# Side-chain requirements of a minibinder against coproheme decarboxylase

Coproheme decarboxylase is a bacterial enzyme of heme biosynthesis. The site examined here combines a helix rich in basic residues, a largely hydrophobic set of strands and the surrounding loops.

Target sequence: MSDQAQRPEQAASTTPSEYRPTHASPVMGERERENDTFYYTLWTVFRRGDSGEDRSEGAEAFDTLVEELKAQGVTLRGAYDVSAMREDADVMVWLHGPTFEGLQAAVRQIRRTYLFDGAEIAWSSFGVHREAEFAKDHSPAFARGAEPLEWLTVYPFVRSHDWYILDPKERGKMLRDHGILGRDFPNVLANTVAAFALGDYEWMIALEAPDVIDLVDMMRHLRYTEARNHVREETPFYTGKRITTAQIAEVLR

Starting binder, 64 residues: SDEDDDEREDILQDFLKYLQELVDDYKEHGNIEMFNMGATFFMLLFADQGDSKEGEEFLKKELS

Predicted starting complex, target first:
Amino acid sequence: MSDQAQRPEQAASTTPSEYRPTHASPVMGERERENDTFYYTLWTVFRRGDSGEDRSEGAEAFDTLVEELKAQGVTLRGAYDVSAMREDADVMVWLHGPTFEGLQAAVRQIRRTYLFDGAEIAWSSFGVHREAEFAKDHSPAFARGAEPLEWLTVYPFVRSHDWYILDPKERGKMLRDHGILGRDFPNVLANTVAAFALGDYEWMIALEAPDVIDLVDMMRHLRYTEARNHVREETPFYTGKRITTAQIAEVLR
Amino acid sequence: SDEDDDEREDILQDFLKYLQELVDDYKEHGNIEMFNMGATFFMLLFADQGDSKEGEEFLKKELS
Repeated sequence: MSDQAQRPEQAASTTPSEYRPTHASPVMGERERENDTFYYTLWTVFRRGDSGEDRSEGAEAFDTLVEELKAQGVTLRGAYDVSAMREDADVMVWLHGPTFEGLQAAVRQIRRTYLFDGAEIAWSSFGVHREAEFAKDHSPAFARGAEPLEWLTVYPFVRSHDWYILDPKERGKMLRDHGILGRDFPNVLANTVAAFALGDYEWMIALEAPDVIDLVDMMRHLRYTEARNHVREETPFYTGKRITTAQIAEVLR
Repeated sequence: SDEDDDEREDILQDFLKYLQELVDDYKEHGNIEMFNMGATFFMLLFADQGDSKEGEEFLKKELS
């Protein structure tokens, strides 16, 4: 009787062509979809320079640049006064458009304006949204063309090391509970985009609200869910009120 | 194996149950923006299991 447990023929019943990894990745399923549209987004945080110069004369030229960018498909969703909430930041600029390189070029053009002369980039992060044809109404607010709101908070989001390989049923339960908790904030616009390989984060989140208190209360509220245990990085936060071009000159002064 | 197929089907049914609860909450409160935030991550769970089509068809039916 050839009853050795290590016979190669016994191993042949587990053919290599039938390899099944312990966990699947959603990426290949997403790549097989047709007619996807991609929306690229960039948040750039500027720190003012030390000159104290009043650059309000640059407002008209900046507005002209914004219109030129829009003609190229690059939208400035807003500029935001993020000063004093973090010591290293003054103005955040939110751009989105059809390509990453178009957004990179737009930031270079903004940096070359008189209005932004001397300002330094303190932080920036890209994101991308893949919109399936059937799901257009369920895209981030910026991708749907929703009107910008007065207050914005932007922060990165990185899952725990084991999140993507947890029991799928537990992930599903946690995501359901998290989604239901958000119902108490009907005035908040949400923007969730992938950031893998575009920096040091997995996701970028931008929440917009008519009142900053809605953002404060929502962030506190979302702490009371088990999904919170599966966040290992969620800084920095940049929060600010949407401002006019004239106000950019004041904040950067 | 048959055990793997049963587990996958059981997981799919749990996902549909959880997503139904999220959809029902959305229908009562009407907050499309917060629903979209939750649904974004939820659709990745369906894709992870090879069930993207089932999840997409469910949402299309429930929200159309």

The binder's first helix initially lay along the target from Pro168 to Arg183, presenting acidic side chains to Lys169, Arg176 and Arg183. Its second helix reached target Leu175, Thr192 and Trp203, and its third touched target Phe134 and His138. All structures and binding outcomes described here are predictions, with no experimental measurements behind them. Each variant was built from, and compared with, the best design at that point, termed the baseline.

## 1. Asp25Arg and Ile32Thr

The affinity of the Asp25Arg/Ile32Thr variant was estimated to be lower than that of the baseline. Asp25, in the binder's first helix, had formed a salt bridge with target Arg183, whereas Ile32, in the second, only grazed target Asp137 and His138. Repulsion between the two arginines was plausible, but the variant could not be placed reliably and neither edit was tested alone.

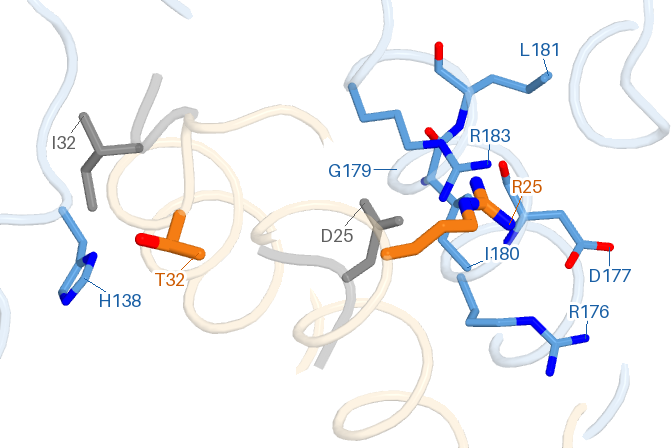
Asp25Arg and Ile32Thr overlaid on the baseline pose near target His138, Ile180 and Arg183, with old side chains gray, new ones orange and target residues blue. Throughout, dashed lines are the polar contacts of just the one model drawn; the description keeps to bonds found in a majority of the models.

## 2. Phe15Leu

The Phe15Leu variant was predicted to be the stronger binder and became the baseline. In the first helix, phenylalanine had rested against target Pro168, while leucine only brushed Pro168, Lys169 and Gly172. Binder Tyr18 and Leu45 gained contacts with target Lys169 and Pro168, respectively, suggesting that the smaller side chain let its neighbors settle closer.

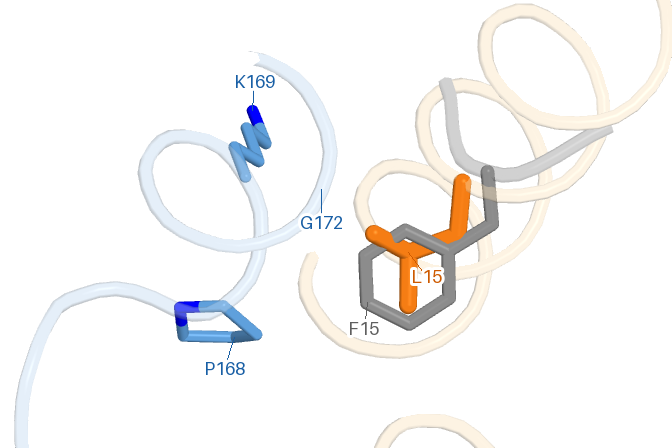
Phe15Leu beside target Pro168, Lys169 and Gly172.

## 3. Asp14Glu and Glu33Asp

The computed outcome of Asp14Glu with Glu33Asp was strongly positive for binding, and both edits were carried forward. Each preserved a salt bridge: position 14, in the first helix, with target Lys169, and position 33, in the second, with target Arg144. Nearby, binder Asn31 exchanged a hydrogen bond to the target backbone at Gly182 for bonds at Phe185 and Val188. With charge unchanged, side-chain length may have improved the fit, although neither edit could be credited separately.

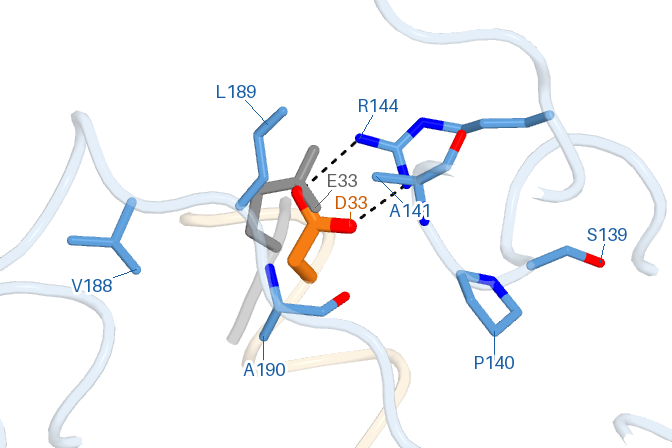
Glu33Asp near target Arg144, Val188, Leu189 and Ala190.

## 4. Phe42Met

The modelled interaction of the Phe42Met variant kept roughly the strength of the baseline, which was retained. Both side chains reached from the second helix to target Gly172, Leu175 and Arg176. Despite a shifted pose, flexible methionine apparently covered this surface about as well as the aromatic ring.

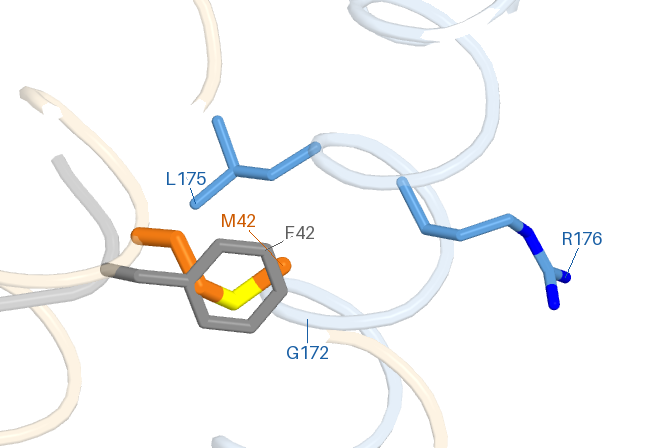
Phe42Met with target Gly172, Leu175 and Arg176.

## 5. Arg8Val

The Arg8Val variant's affinity was estimated to be far below the baseline's. Neither residue at this first-helix position touched the target consistently, so direct contacts did not explain the loss. The binder shifted, and valine's low helix propensity may have contributed.

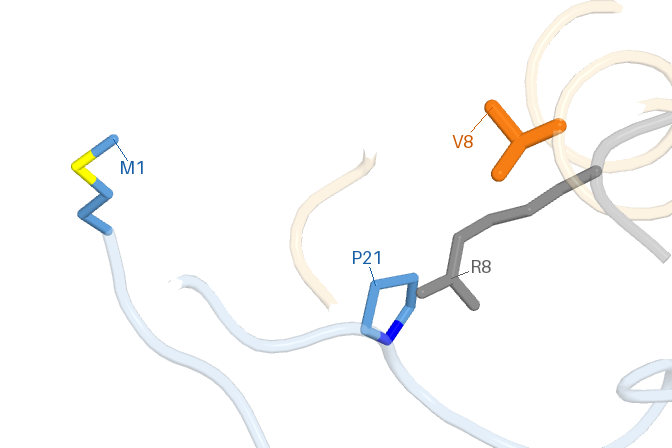
Arg8Val with target Met1 and Pro21.

## 6. Asp33Ser and Phe42Met

The variant combining Asp33Ser and Phe42Met was predicted to be the weaker binder. Serine stayed against target Leu189 and Ala190 and hydrogen-bonded to the latter's backbone, but the salt bridge to target Arg144 disappeared. Because Phe42Met alone had made little difference, the missing charge at position 33 was the likelier cause.

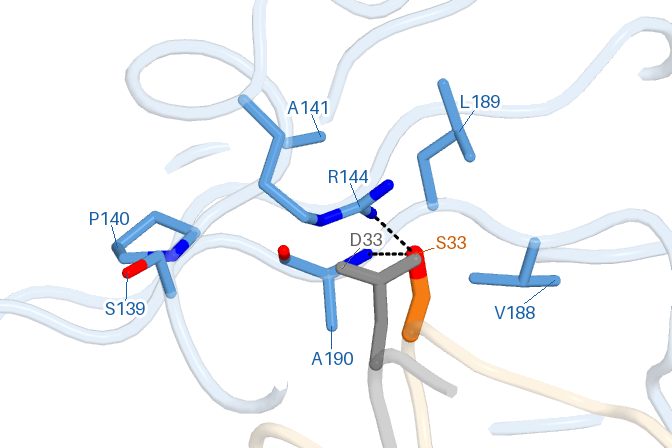
Asp33Ser near target Arg144, Leu189 and Ala190.

## 7. Asn36Thr and Gln49Leu

Computed against the baseline, Asn36Thr with Gln49Leu was strongly negative for binding. Both edits lay in the second helix. Asn36 had hydrogen-bonded to the target backbone at His138 and Ser139, and threonine kept only the His138 bond. Leucine, like the glutamine before it, touched target Pro168, while binder Met37 lost contact with target Thr192 and Ile205. Removing either amide could have been responsible.

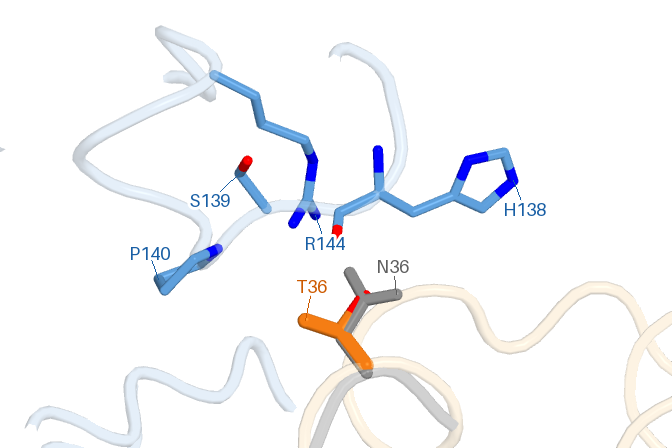
Asn36Thr beside target His138 and Ser139.

## 8. Glu54Leu

With Glu54Leu, the predicted interaction lost strength against the baseline. Glu54, in the third helix, had only skimmed target Met1 and Ser2, and leucine made no persistent contact. The effect was probably indirect, since the pose changed and binder Ile32, Met37 and Thr40 separated from target His138, Thr192 and Trp203, respectively.

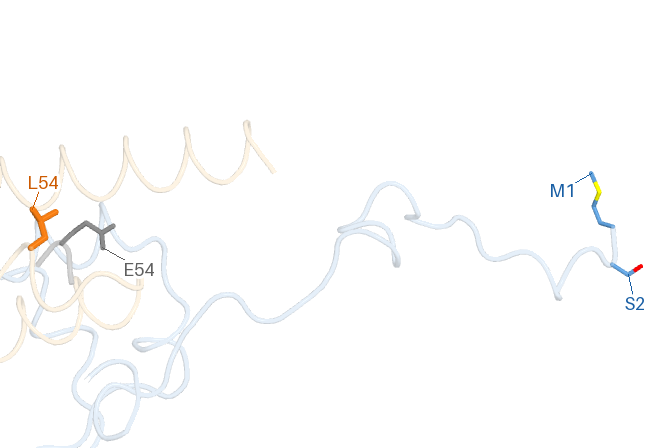
Glu54Leu with target Met1 and Ser2.

## 9. Leu15Ala and Glu21Val

The estimated affinity of the Leu15Ala/Glu21Val variant was much lower than the baseline's. In the first helix, alanine gave up leucine's light contacts around target Pro168. Valine lay against target Arg176 and Ile180 but could not replace glutamate's salt bridge to Arg176. Lost packing, lost charge pairing or both may have mattered.

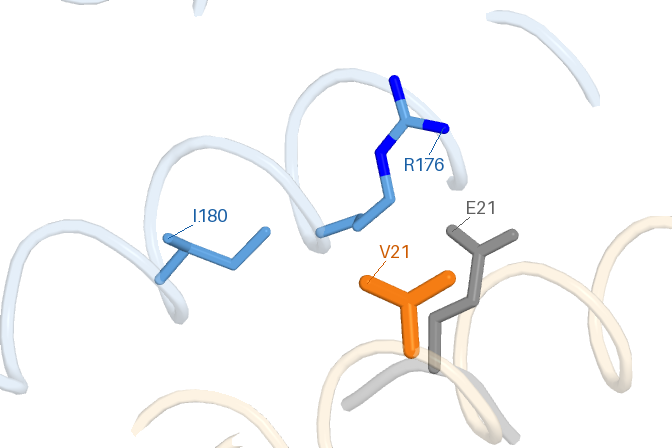
Glu21Val beside target Arg176 and Ile180.

## 10. Gln49Phe

The Gln49Phe variant was predicted to be much the weaker binder. Phenylalanine still met target Pro168, but the binder moved, taking Met37 away from target Thr192 and Ile205, and Thr40 away from target Trp203. Leucine here had accompanied the same Met37 losses, suggesting that hydrophobic replacements for this glutamine disturbed the seating of the second helix.

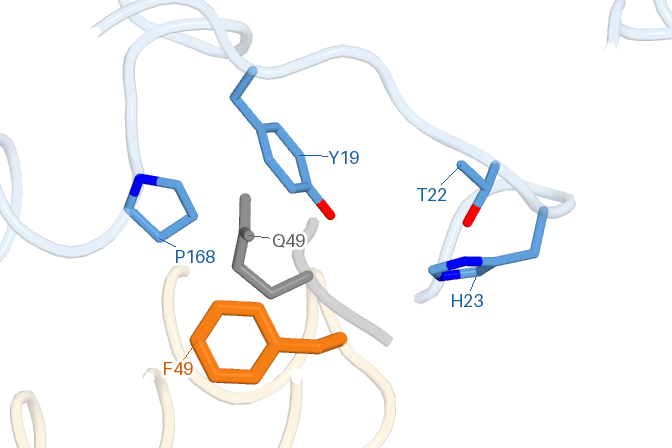
Gln49Phe with target Tyr19, Thr22, His23 and Pro168.

## 11. Asp33Trp

For Asp33Trp, the computed effect on binding was strongly negative. Tryptophan spread across target Ala141, Arg144, Ala146 and Leu189, but the salt bridge was lost and the pose shifted. Together with the serine variant, this implied that target Arg144 favored an acidic partner, with tryptophan's bulk perhaps adding a further penalty.

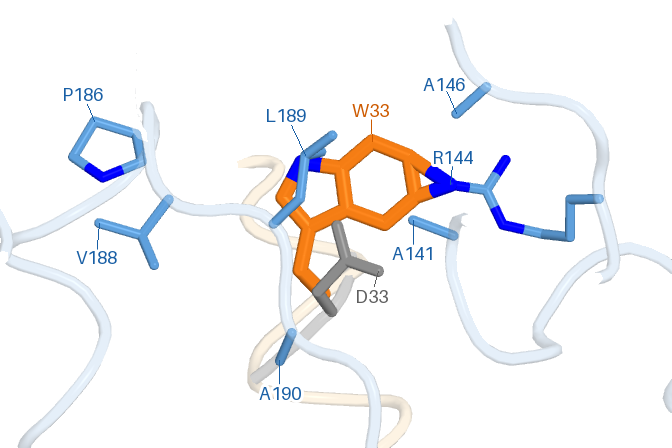
Asp33Trp among target Ala141, Arg144, Ala146 and Leu189.

## 12. Asn31Phe

The modelled interaction of the Asn31Phe variant lost a great deal of strength. From the loop between the binder's first two helices, asparagine had hydrogen-bonded to the target backbone at Phe185 and Val188. Phenylalanine instead leaned on target Arg183 and Pro186. Its ring cannot make those bonds, and nonpolar contact was apparently a poor substitute.

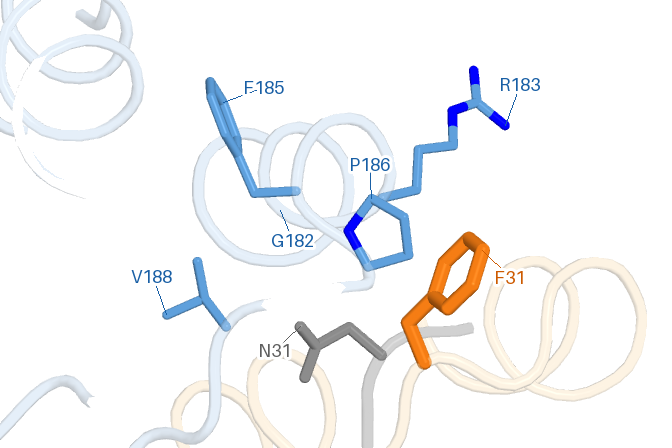
Asn31Phe near target Arg183, Phe185, Pro186 and Val188.

## 13. Leu22Ala

Affinity was estimated to fall far below the baseline's with Leu22Ala. Leu22, in the first helix, had covered target Gly179. Glycine leaves a hollow in a helix surface, which leucine can fill and alanine probably could not. This reading remained tentative because no reliable binding arrangement emerged for the variant.

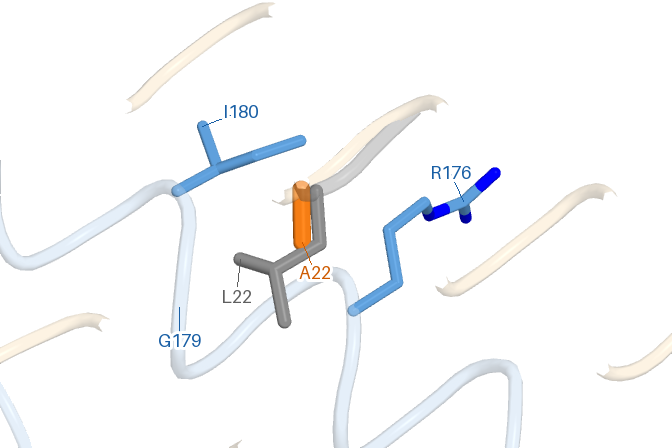
Leu22Ala with target Arg176, Gly179 and Ile180.

## 14. Leu44Glu

The Leu44Glu variant was predicted to be the stronger binder and replaced the baseline. In the second helix, leucine had contacted target Trp203, whereas glutamate lay against target Tyr164 and formed a hydrogen bond with it. Binder Glu56 also gained contact with target Arg31. A carboxylate readily accepts a hydrogen bond from a tyrosine hydroxyl, which may have outweighed the lost hydrophobic contact.

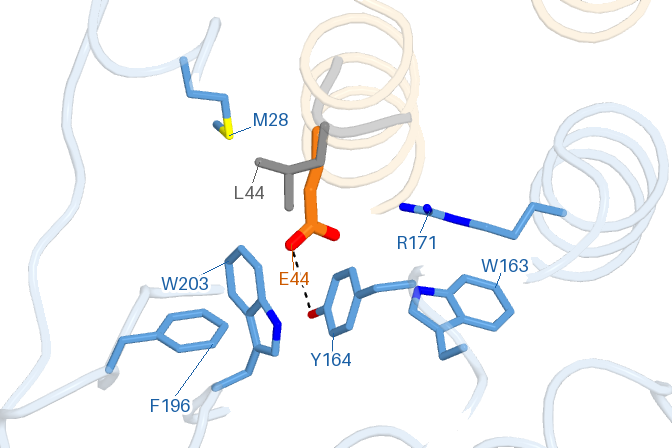
Leu44Glu near target Tyr164, Arg171 and Trp203.

## 15. Glu21Asp

The computed outcome of Glu21Asp was essentially flat for binding, and glutamate was kept. The shorter acid preserved both the packing and the salt bridge with target Arg176, suggesting that this first-helix position tolerated either length.

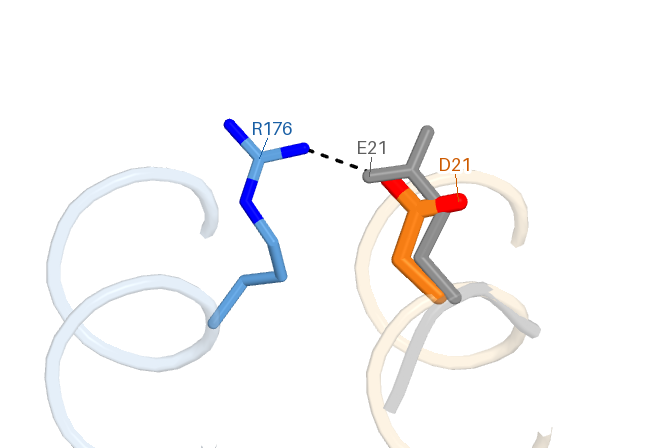
Glu21Asp beside target Arg176.

## The best design and the preferences of the site

The best design was variant 14, which carried Asp14Glu, Phe15Leu, Glu33Asp and Leu44Glu. It was predicted to bind far better than the starting design, and its interface was modelled with confidence.

Final binder sequence: SDEDDDEREDILQELLKYLQELVDDYKEHGNIDMFNMGATFFMELFADQGDSKEGEEFLKKELS

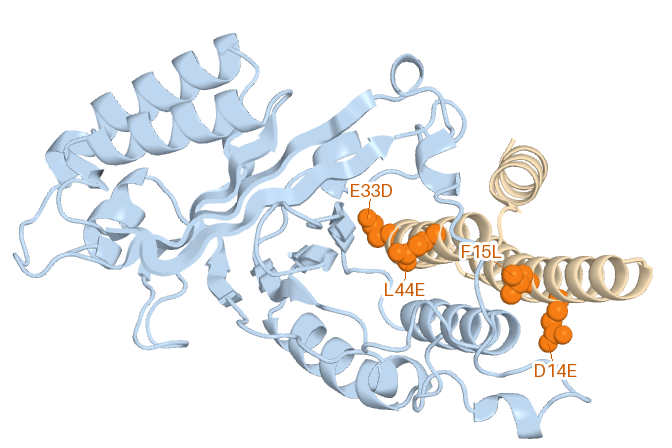
The final complex, with the target pale blue, the binder pale orange and the side chains that differ from the start shown as orange spheres.

The predictions favored acidic binder residues opposite the target's basic ones: Glu14 facing Lys169, glutamate or aspartate at 21 facing Arg176, Asp25 facing Arg183, and Asp33 facing Arg144. They also favored well-placed hydrogen bonds, from binder Glu44 to target Tyr164 and from binder Asn31 to the target backbone. Binder Asn36 also bonded to that backbone, although, like Asp25, it was changed only in a paired edit.

For packing, the models favored binder Leu22 over target Gly179 and leucine rather than phenylalanine at position 15, while accepting phenylalanine or methionine at 42. Binder Tyr18, Met34, Met37, Phe41 and Leu45 also lined the interface but were never varied. The predictions argued against removing the charge at binder position 33, placing phenylalanine at 31 or 49, shortening Leu22, and making the hydrophobic edits Arg8Val or Glu54Leu, even though those last positions had little direct contact with the target.